Q: The target is a phage portal protein from Eubacterium.

Target sequence: MLEGRTKTININEYSKAGDDRICQFYANINSDAPETMDMGRSILNQELYKINRVQAMKDQADFETYVYGIQDEMIAEKNNSQEVTE

Starting minibinder: SHRLNKQLMKLRRLRYRVKKAGSGPFDPNKTYEDVLEDYPEFRELVEEFFREFPEAREGVKENIDELNEILKNAGSAAEAIFFITIFLQDIMDQ

A model of the two together, with the target as the first chain:
Amino acid sequence: MLEGRTKTININEYSKAGDDRICQFYANINSDAPETMDMGRSILNQELYKINRVQAMKDQADFETYVYGIQDEMIAEKNNSQEVTE
Amino acid sequence: SHRLNKQLMKLRRLRYRVKKAGSGPFDPNKTYEDVLEDYPEFRELVEEFFREFPEAREGVKENIDELNEILKNAGSAAEAIFFITIFLQDIMDQ
Repeated sequence: MLEGRTKTININEYSKAGDDRICQFYANINSDAPETMDMGRSILNQELYKINRVQAMKDQADFETYVYGIQDEMIAEKNNSQEVTE
Repeated sequence: SHRLNKQLMKLRRLRYRVKKAGSGPFDPNKTYEDVLEDYPEFRELVEEFFREFPEAREGVKENIDELNEILKNAGSAAEAIFFITIFLQDIMDQ
């Protein structure tokens, strides 16, 4: 019987205009404490961000929606695991 | 920075809840003030943000025309809330 499995999910993604990166997004979620996710953004090119601001904002919205979905799944998995083993 | 990220995460999580609840289409003529009127919980979080970071309140006032132009691109109320949240983040990154 296996016990004590943990997972860490690290996600990095970019907002791009053509071949040029505008923003970096990151998220870090640990299965031990998925409720305390670490998530952020760095603007890599301020000039391109200004020109492409609405698209970069839409890309960030898409990134965050994906990551919150993963967080919800990991919270559910933790709750089910604790309920079964307790 | 941790304090800023903590306040931004509250706003981001509210947007996610609004998206999951199935927000309707966004009227592109709605302004920043209209969004605050439509979503009182969001207004409360924005006011909490302004209490923690008073400079953001002035930054919004000084750039309100740009914010309202950005909001015309929102496809849903959840996206409008998100655009405002990122606008606050951008003010703080200056």

A: All structures and effects on binding here are computed, not measured.

Q: The first step is R12E+D90N. Binder R12 forms a salt bridge with target E64, and binder D90 with target R41 and R53. Is the pair predicted to hurt binding?

A: Yes, it hurts predicted binding, so the starting design stays. E12 faces a like charge in target E64, and N90 hydrogen-bonds to target R41 and Y49 without salt bridges. Either change in charge could be responsible.

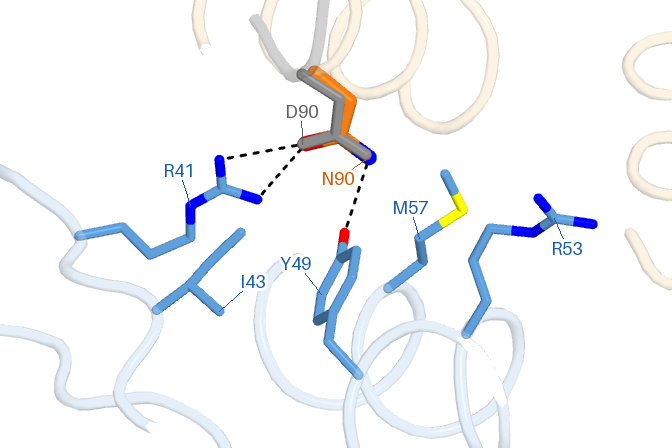
D90N beside target R41, Y49 and R53, with the old side chain gray, the new one orange and target residues blue. These views use one predicted model apiece and draw its polar contacts as dashes; some don't hold up in repeat predictions, and the text doesn't count them.

Q: Does R12S, which also removes the bridge to target E64, compromise modelled recognition?

A: No, modelled recognition improves, making this the best design so far. Serine hydrogen-bonds to target E64 and Y68, while binder R13 gains contact with target Y68 and D72. The smaller residue may let helix 1 settle closer.

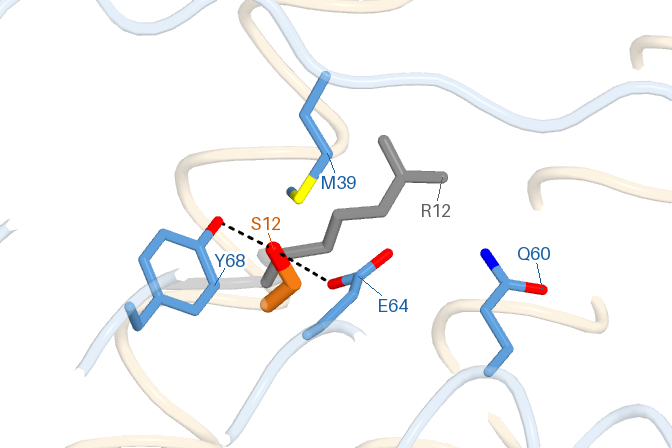
R12S with target E64 and Y68.

Q: Binder S12 bonds to target E64 and Y68, R15 to target A61 and T65, and E66 pairs with target R53. Does S12N+R15L+E66W reduce predicted affinity?

A: No, predicted affinity seems steady, and the swaps are not kept. N12 rests against target Y68, W66 against target R53, and L15 has no lasting contact. The lost polar links may be dispensable, or offset elsewhere.

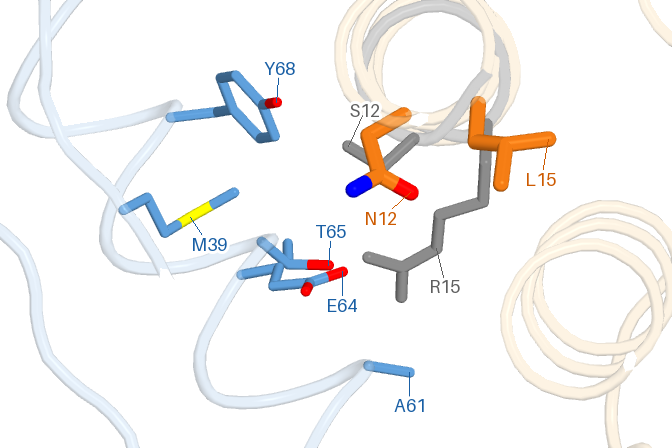
S12N+R15L near target A61, E64, T65 and Y68.

Q: Binder M9 touches target M39, Y16 lies against target T65 and Y68, and D90 bridges target R41 and R53. Tell me what M9G+Y16I+D90E does to computed affinity.

A: It lowers it sharply, so the set is dropped. G9 loses target M39, I16 retains only target Y68, and E90 loses target R41. Thinner packing along helix 1 may contribute, but no swap is isolated.

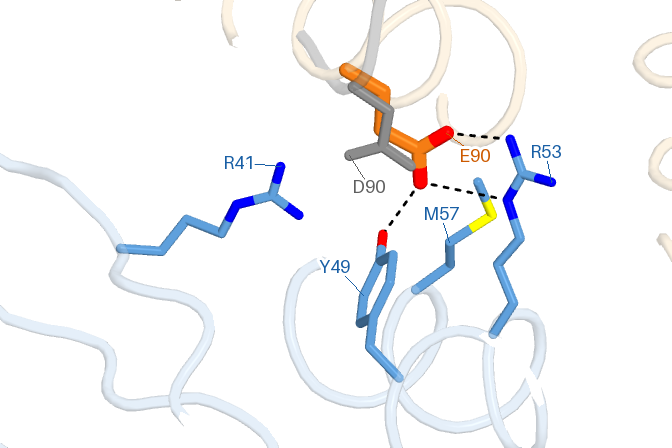
D90E with target R41, Y49 and R53.

Q: Binder R13 engages target Y68, Q71 and D72, and I70 sits against target R53 and M57. Is predicted binding diminished in the R13S+I70M variant?

A: Yes, diminished, and neither is kept. M70 keeps the same neighbours, whereas S13 holds only target Y68. The lost salt bridge to target D72 could matter, as could methionine's different shape.

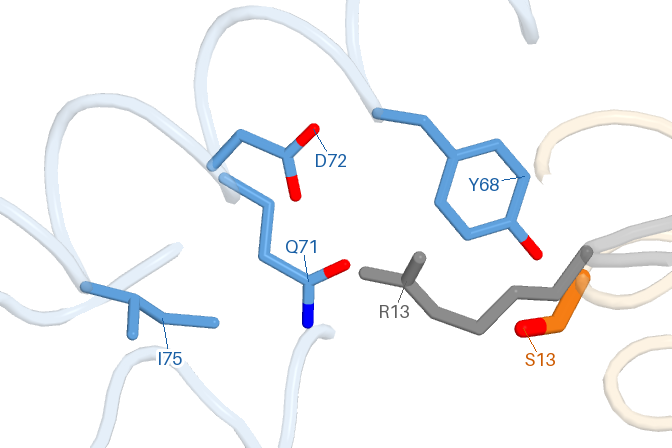
R13S with target Y68, Q71 and D72.

Q: Binder F83, in helix 5, nestles among target V54, M57 and K58. Is F83K expected to hurt binding?

A: Yes, it hurts predicted binding badly, so F83 stays. Lysine only grazes target M57, and nearby binder contacts with target V54 and K58 disappear. A flexible, charged chain probably cannot replace the ring on this greasy patch.

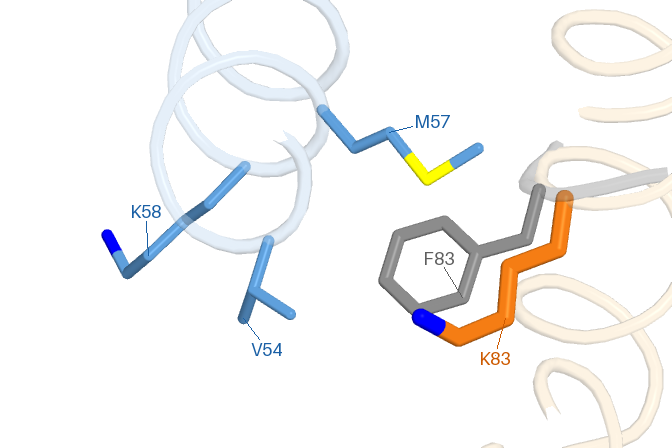
F83K with target V54, M57 and K58.

Q: Binder N73, in helix 4, touches target V54. Does N73Y compromise modelled recognition?

A: No, it is essentially unaffected, and N73 stays. Tyrosine still meets target V54 and adds a backbone hydrogen bond to target K58. That bond needs no ring, which may explain why the extra bulk brings little.

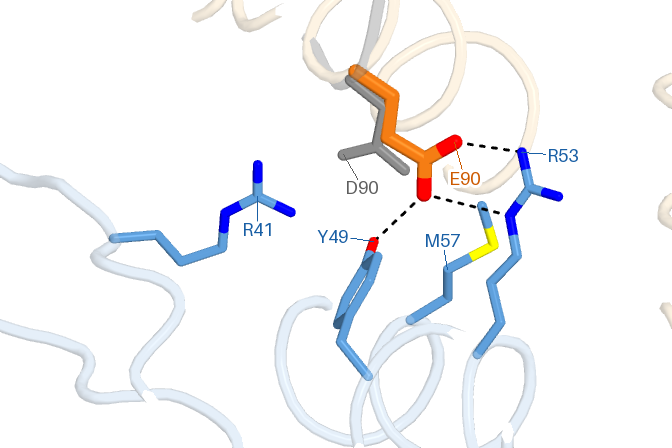
D90E with target R41, Y49 and R53.

Q: In order, the step directly after F83K is M9R+F82M+D90E. Binder M9 touches target M39, F82 covers target Q60, A61 and E64, and D90 bridges target R41 and R53. Does it reduce predicted affinity?

A: No, as with N73Y, predicted affinity seems steady and nothing is kept. R9 still reaches target M39 and bonds to target M37's backbone, M82 covers the same patch, and E90 retains target R53. Glutamate thus seems tolerable in this company.

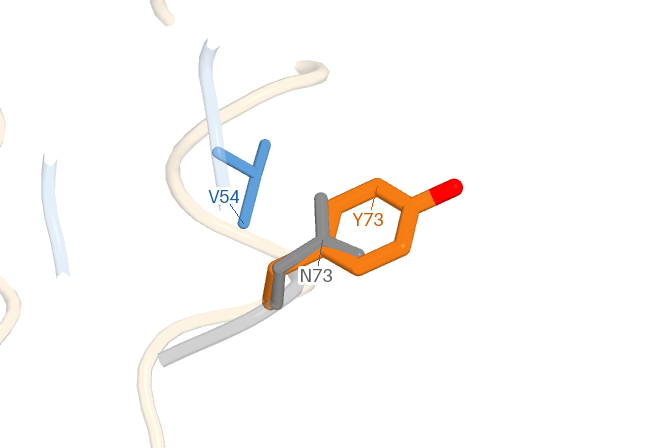
N73Y with target V54.

Q: Binder Y16 lies on target T65 and Y68 and bonds to target G69 and D72, while I86 meets target M57 and Q60. Tell me what Y16Q+I86V does to computed affinity.

A: It raises it, and both swaps join the best design so far. Q16 hydrogen-bonds to target T65 and still touches target Y68, while V86 keeps isoleucine's partners. A slimmer polar residue may suit position 16, but the credit cannot be divided.

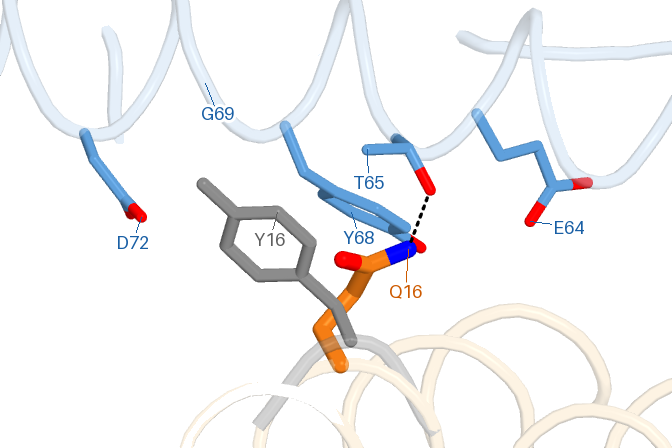
Y16Q with target T65, Y68, G69 and D72.

Q: Binder E79 leans against target K58. Is predicted binding diminished in the E79D variant?

A: No, it is undiminished, though E79 stays. The shorter aspartate makes no lasting target contact, suggesting that this one contributes little.

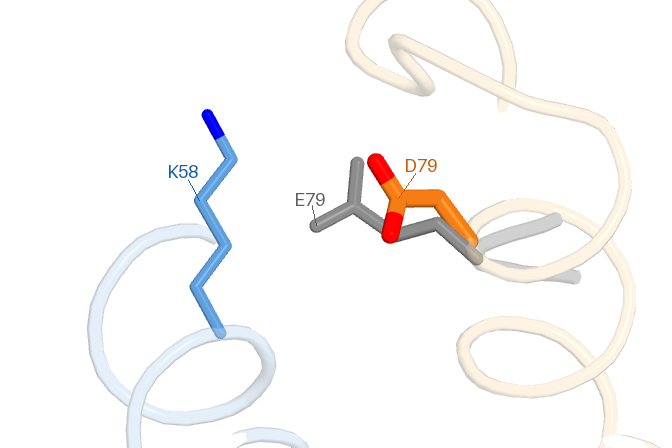
E79D with target K58.

Q: Binder V86 fits against target M57 and Q60. Is V86W expected to hurt binding?

A: Yes, predicted binding suffers greatly, and the swap is dropped. Tryptophan also reaches target E64, but binder I70 loses target M57. The large ring probably crowds the interface.

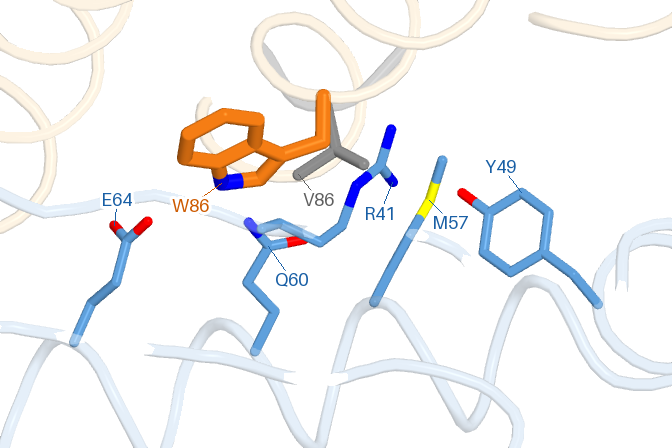
V86W with target M57, Q60 and E64.

Q: Binder I70 rests on target R53 and M57. Does I70Q compromise modelled recognition?

A: Yes, it is compromised, so I70 stays. Glutamine keeps target R53 but loses target M57, whose nonpolar side chain likely prefers a hydrocarbon neighbour to an amide.

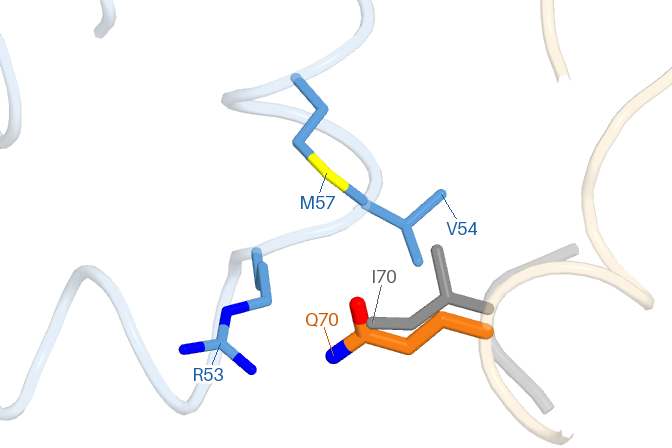
I70Q with target R53, V54 and M57.

Q: Binder R15 bonds to target A61 and T65, F42 in helix 3 has no stable target contact, and V86 meets target M57 and Q60. Does R15A+F42L+V86I reduce predicted affinity?

A: No, predicted affinity seems to increase, and all three carry forward. A15 and L42 make no lasting contact, and I86 keeps valine's partners. Binder Q16 shifts its hydrogen bond from target T65 to D72, and M9 gains a backbone bond to target Y68. Helix 1 may sit better, though no single swap can be credited.

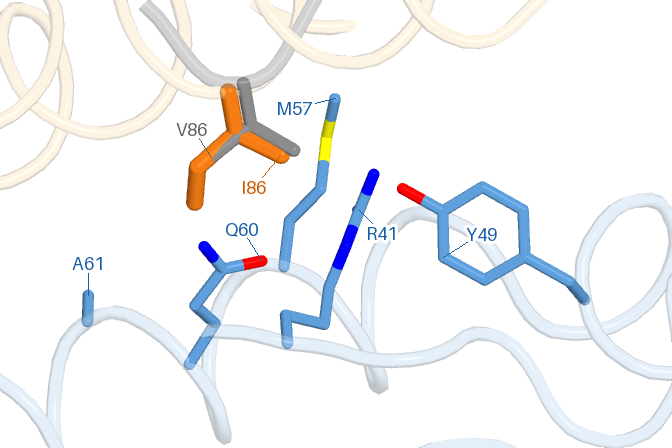
V86I with target M57 and Q60.

Q: Binder M9 touches target M37, M39 and Y68, I86 target M57 and Q60, and F87 target R53 and M57. Tell me what M9L+I86T+F87Y does to computed affinity.

A: It leaves it about unchanged, and none is kept. L9 loses target M37 and T86 loses target Q60, while Y87 keeps its partners. Continued cover of target M39 and M57 may suffice.

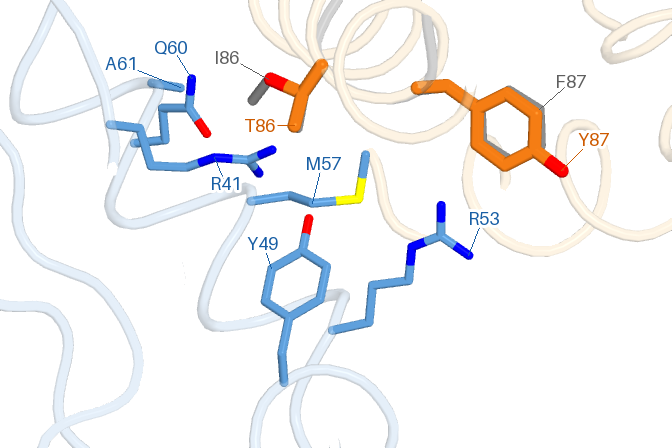
I86T+F87Y with target R53, M57 and Q60.

Q: With binder M9 against target M37 and M39, and I70 against target R53 and M57, is predicted binding diminished in the M9N+I70W variant?

A: Yes, greatly diminished, so both are dropped. N9 only brushes target M39 and Y68, and binder S12 and Q16 lose hydrogen bonds. W70 keeps its neighbours, but binder F87 loses target R53. Poor reach at 9, crowding at 70, or both could be the cause.

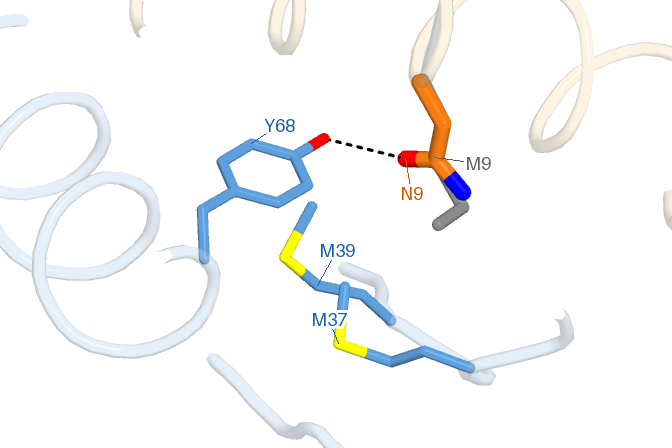
M9N with target M37, M39 and Y68.

Q: Binder F87 lies against target R53 and M57. Is F87M expected to hurt binding?

A: No, predicted binding is essentially unchanged, and F87 stays. Methionine touches only target R53, perhaps tolerably because other binder residues cover target M57.

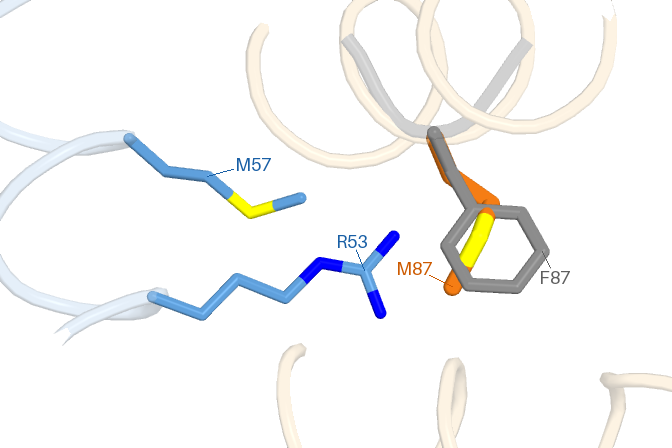
F87M with target R53 and M57.

Q: Binder Q16 contacts target Y68 and D72, K19 target T65, and F82 target A61 and E64. Does Q16Y+K19L+F82M compromise modelled recognition?

A: No, it is about the same, and the set is not adopted. Each replacement keeps those partners, and Y16 adds target T65 and G69, while binder M9 loses target M37. These changes may balance out.

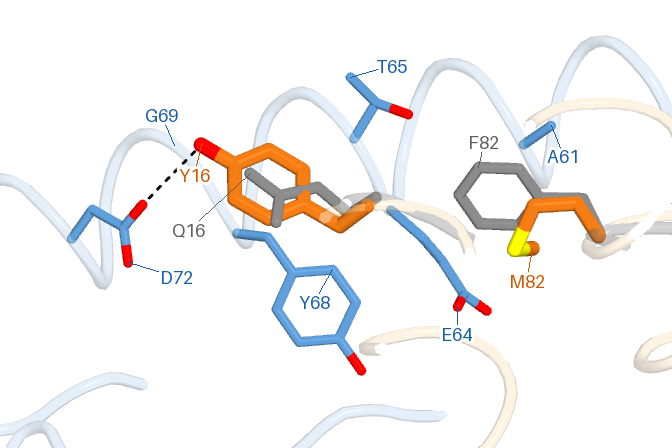
Q16Y+F82M with target A61, E64, T65, Y68 and D72.

Q: Binder M9 contacts target M37, M39 and Y68, K19 target T65, and N73 target V54 and K58. Does M9Q+K19L+N73H reduce predicted affinity?

A: No, predicted affinity seems steady, and nothing carries forward. Q9 retains only target M39, while L19 and H73 preserve the old contacts. Reach may matter more than polarity at position 9.

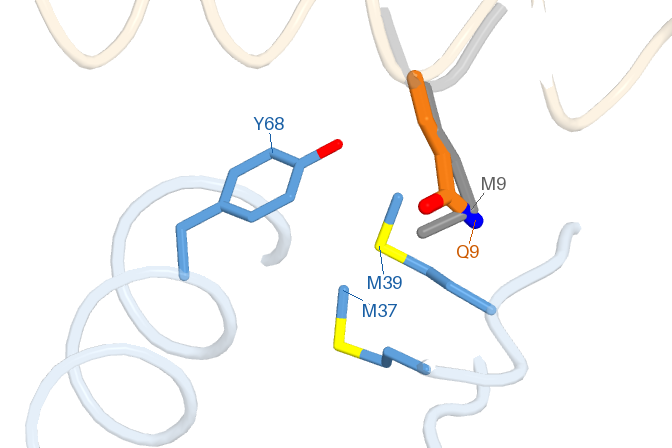
M9Q with target M37, M39 and Y68.

Q: Which design is best overall?

A: The one carrying R12S+R15A+Y16Q+F42L, which is predicted to bind far better than the start.

Its sequence: SHRLNKQLMKLSRLAQRVKKAGSGPFDPNKTYEDVLEDYPELRELVEEFFREFPEAREGVKENIDELNEILKNAGSAAEAIFFITIFLQDIMDQ

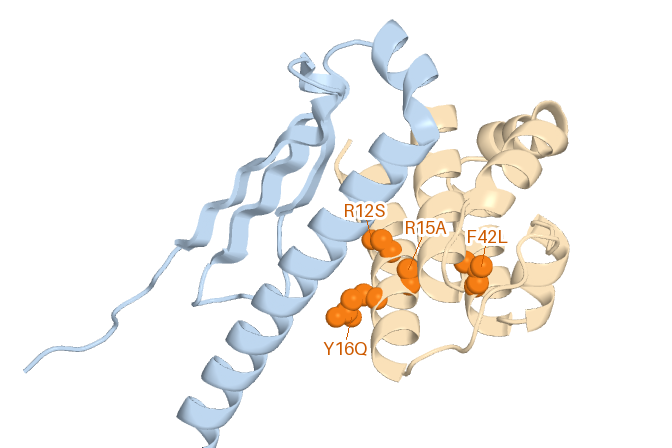
The final complex, with the target pale blue, the binder pale orange and side chains that differ from the start as orange spheres.

Q: What does this target want from a binder?

A: The predictions favor a snug hydrophobic core around target M57, with binder F83, I70 and a modest branched residue at 86. Along helix 1, they favor serine at 12 near target E64 and Y68. Less certainly, since these swaps come in groups, they favor a residue at 9 long enough to reach target M39, R13 and Q16 facing target Y68 and D72, and an acid at 90 facing target R53.

Binder positions 15, 19, 73, 79, 82 and 87 appear more forgiving. The predictions disfavor lysine at 83, glutamine at 70 and tryptophan at 86, and suggest avoiding a short residue at 9 or an acid at 12 beside target E64.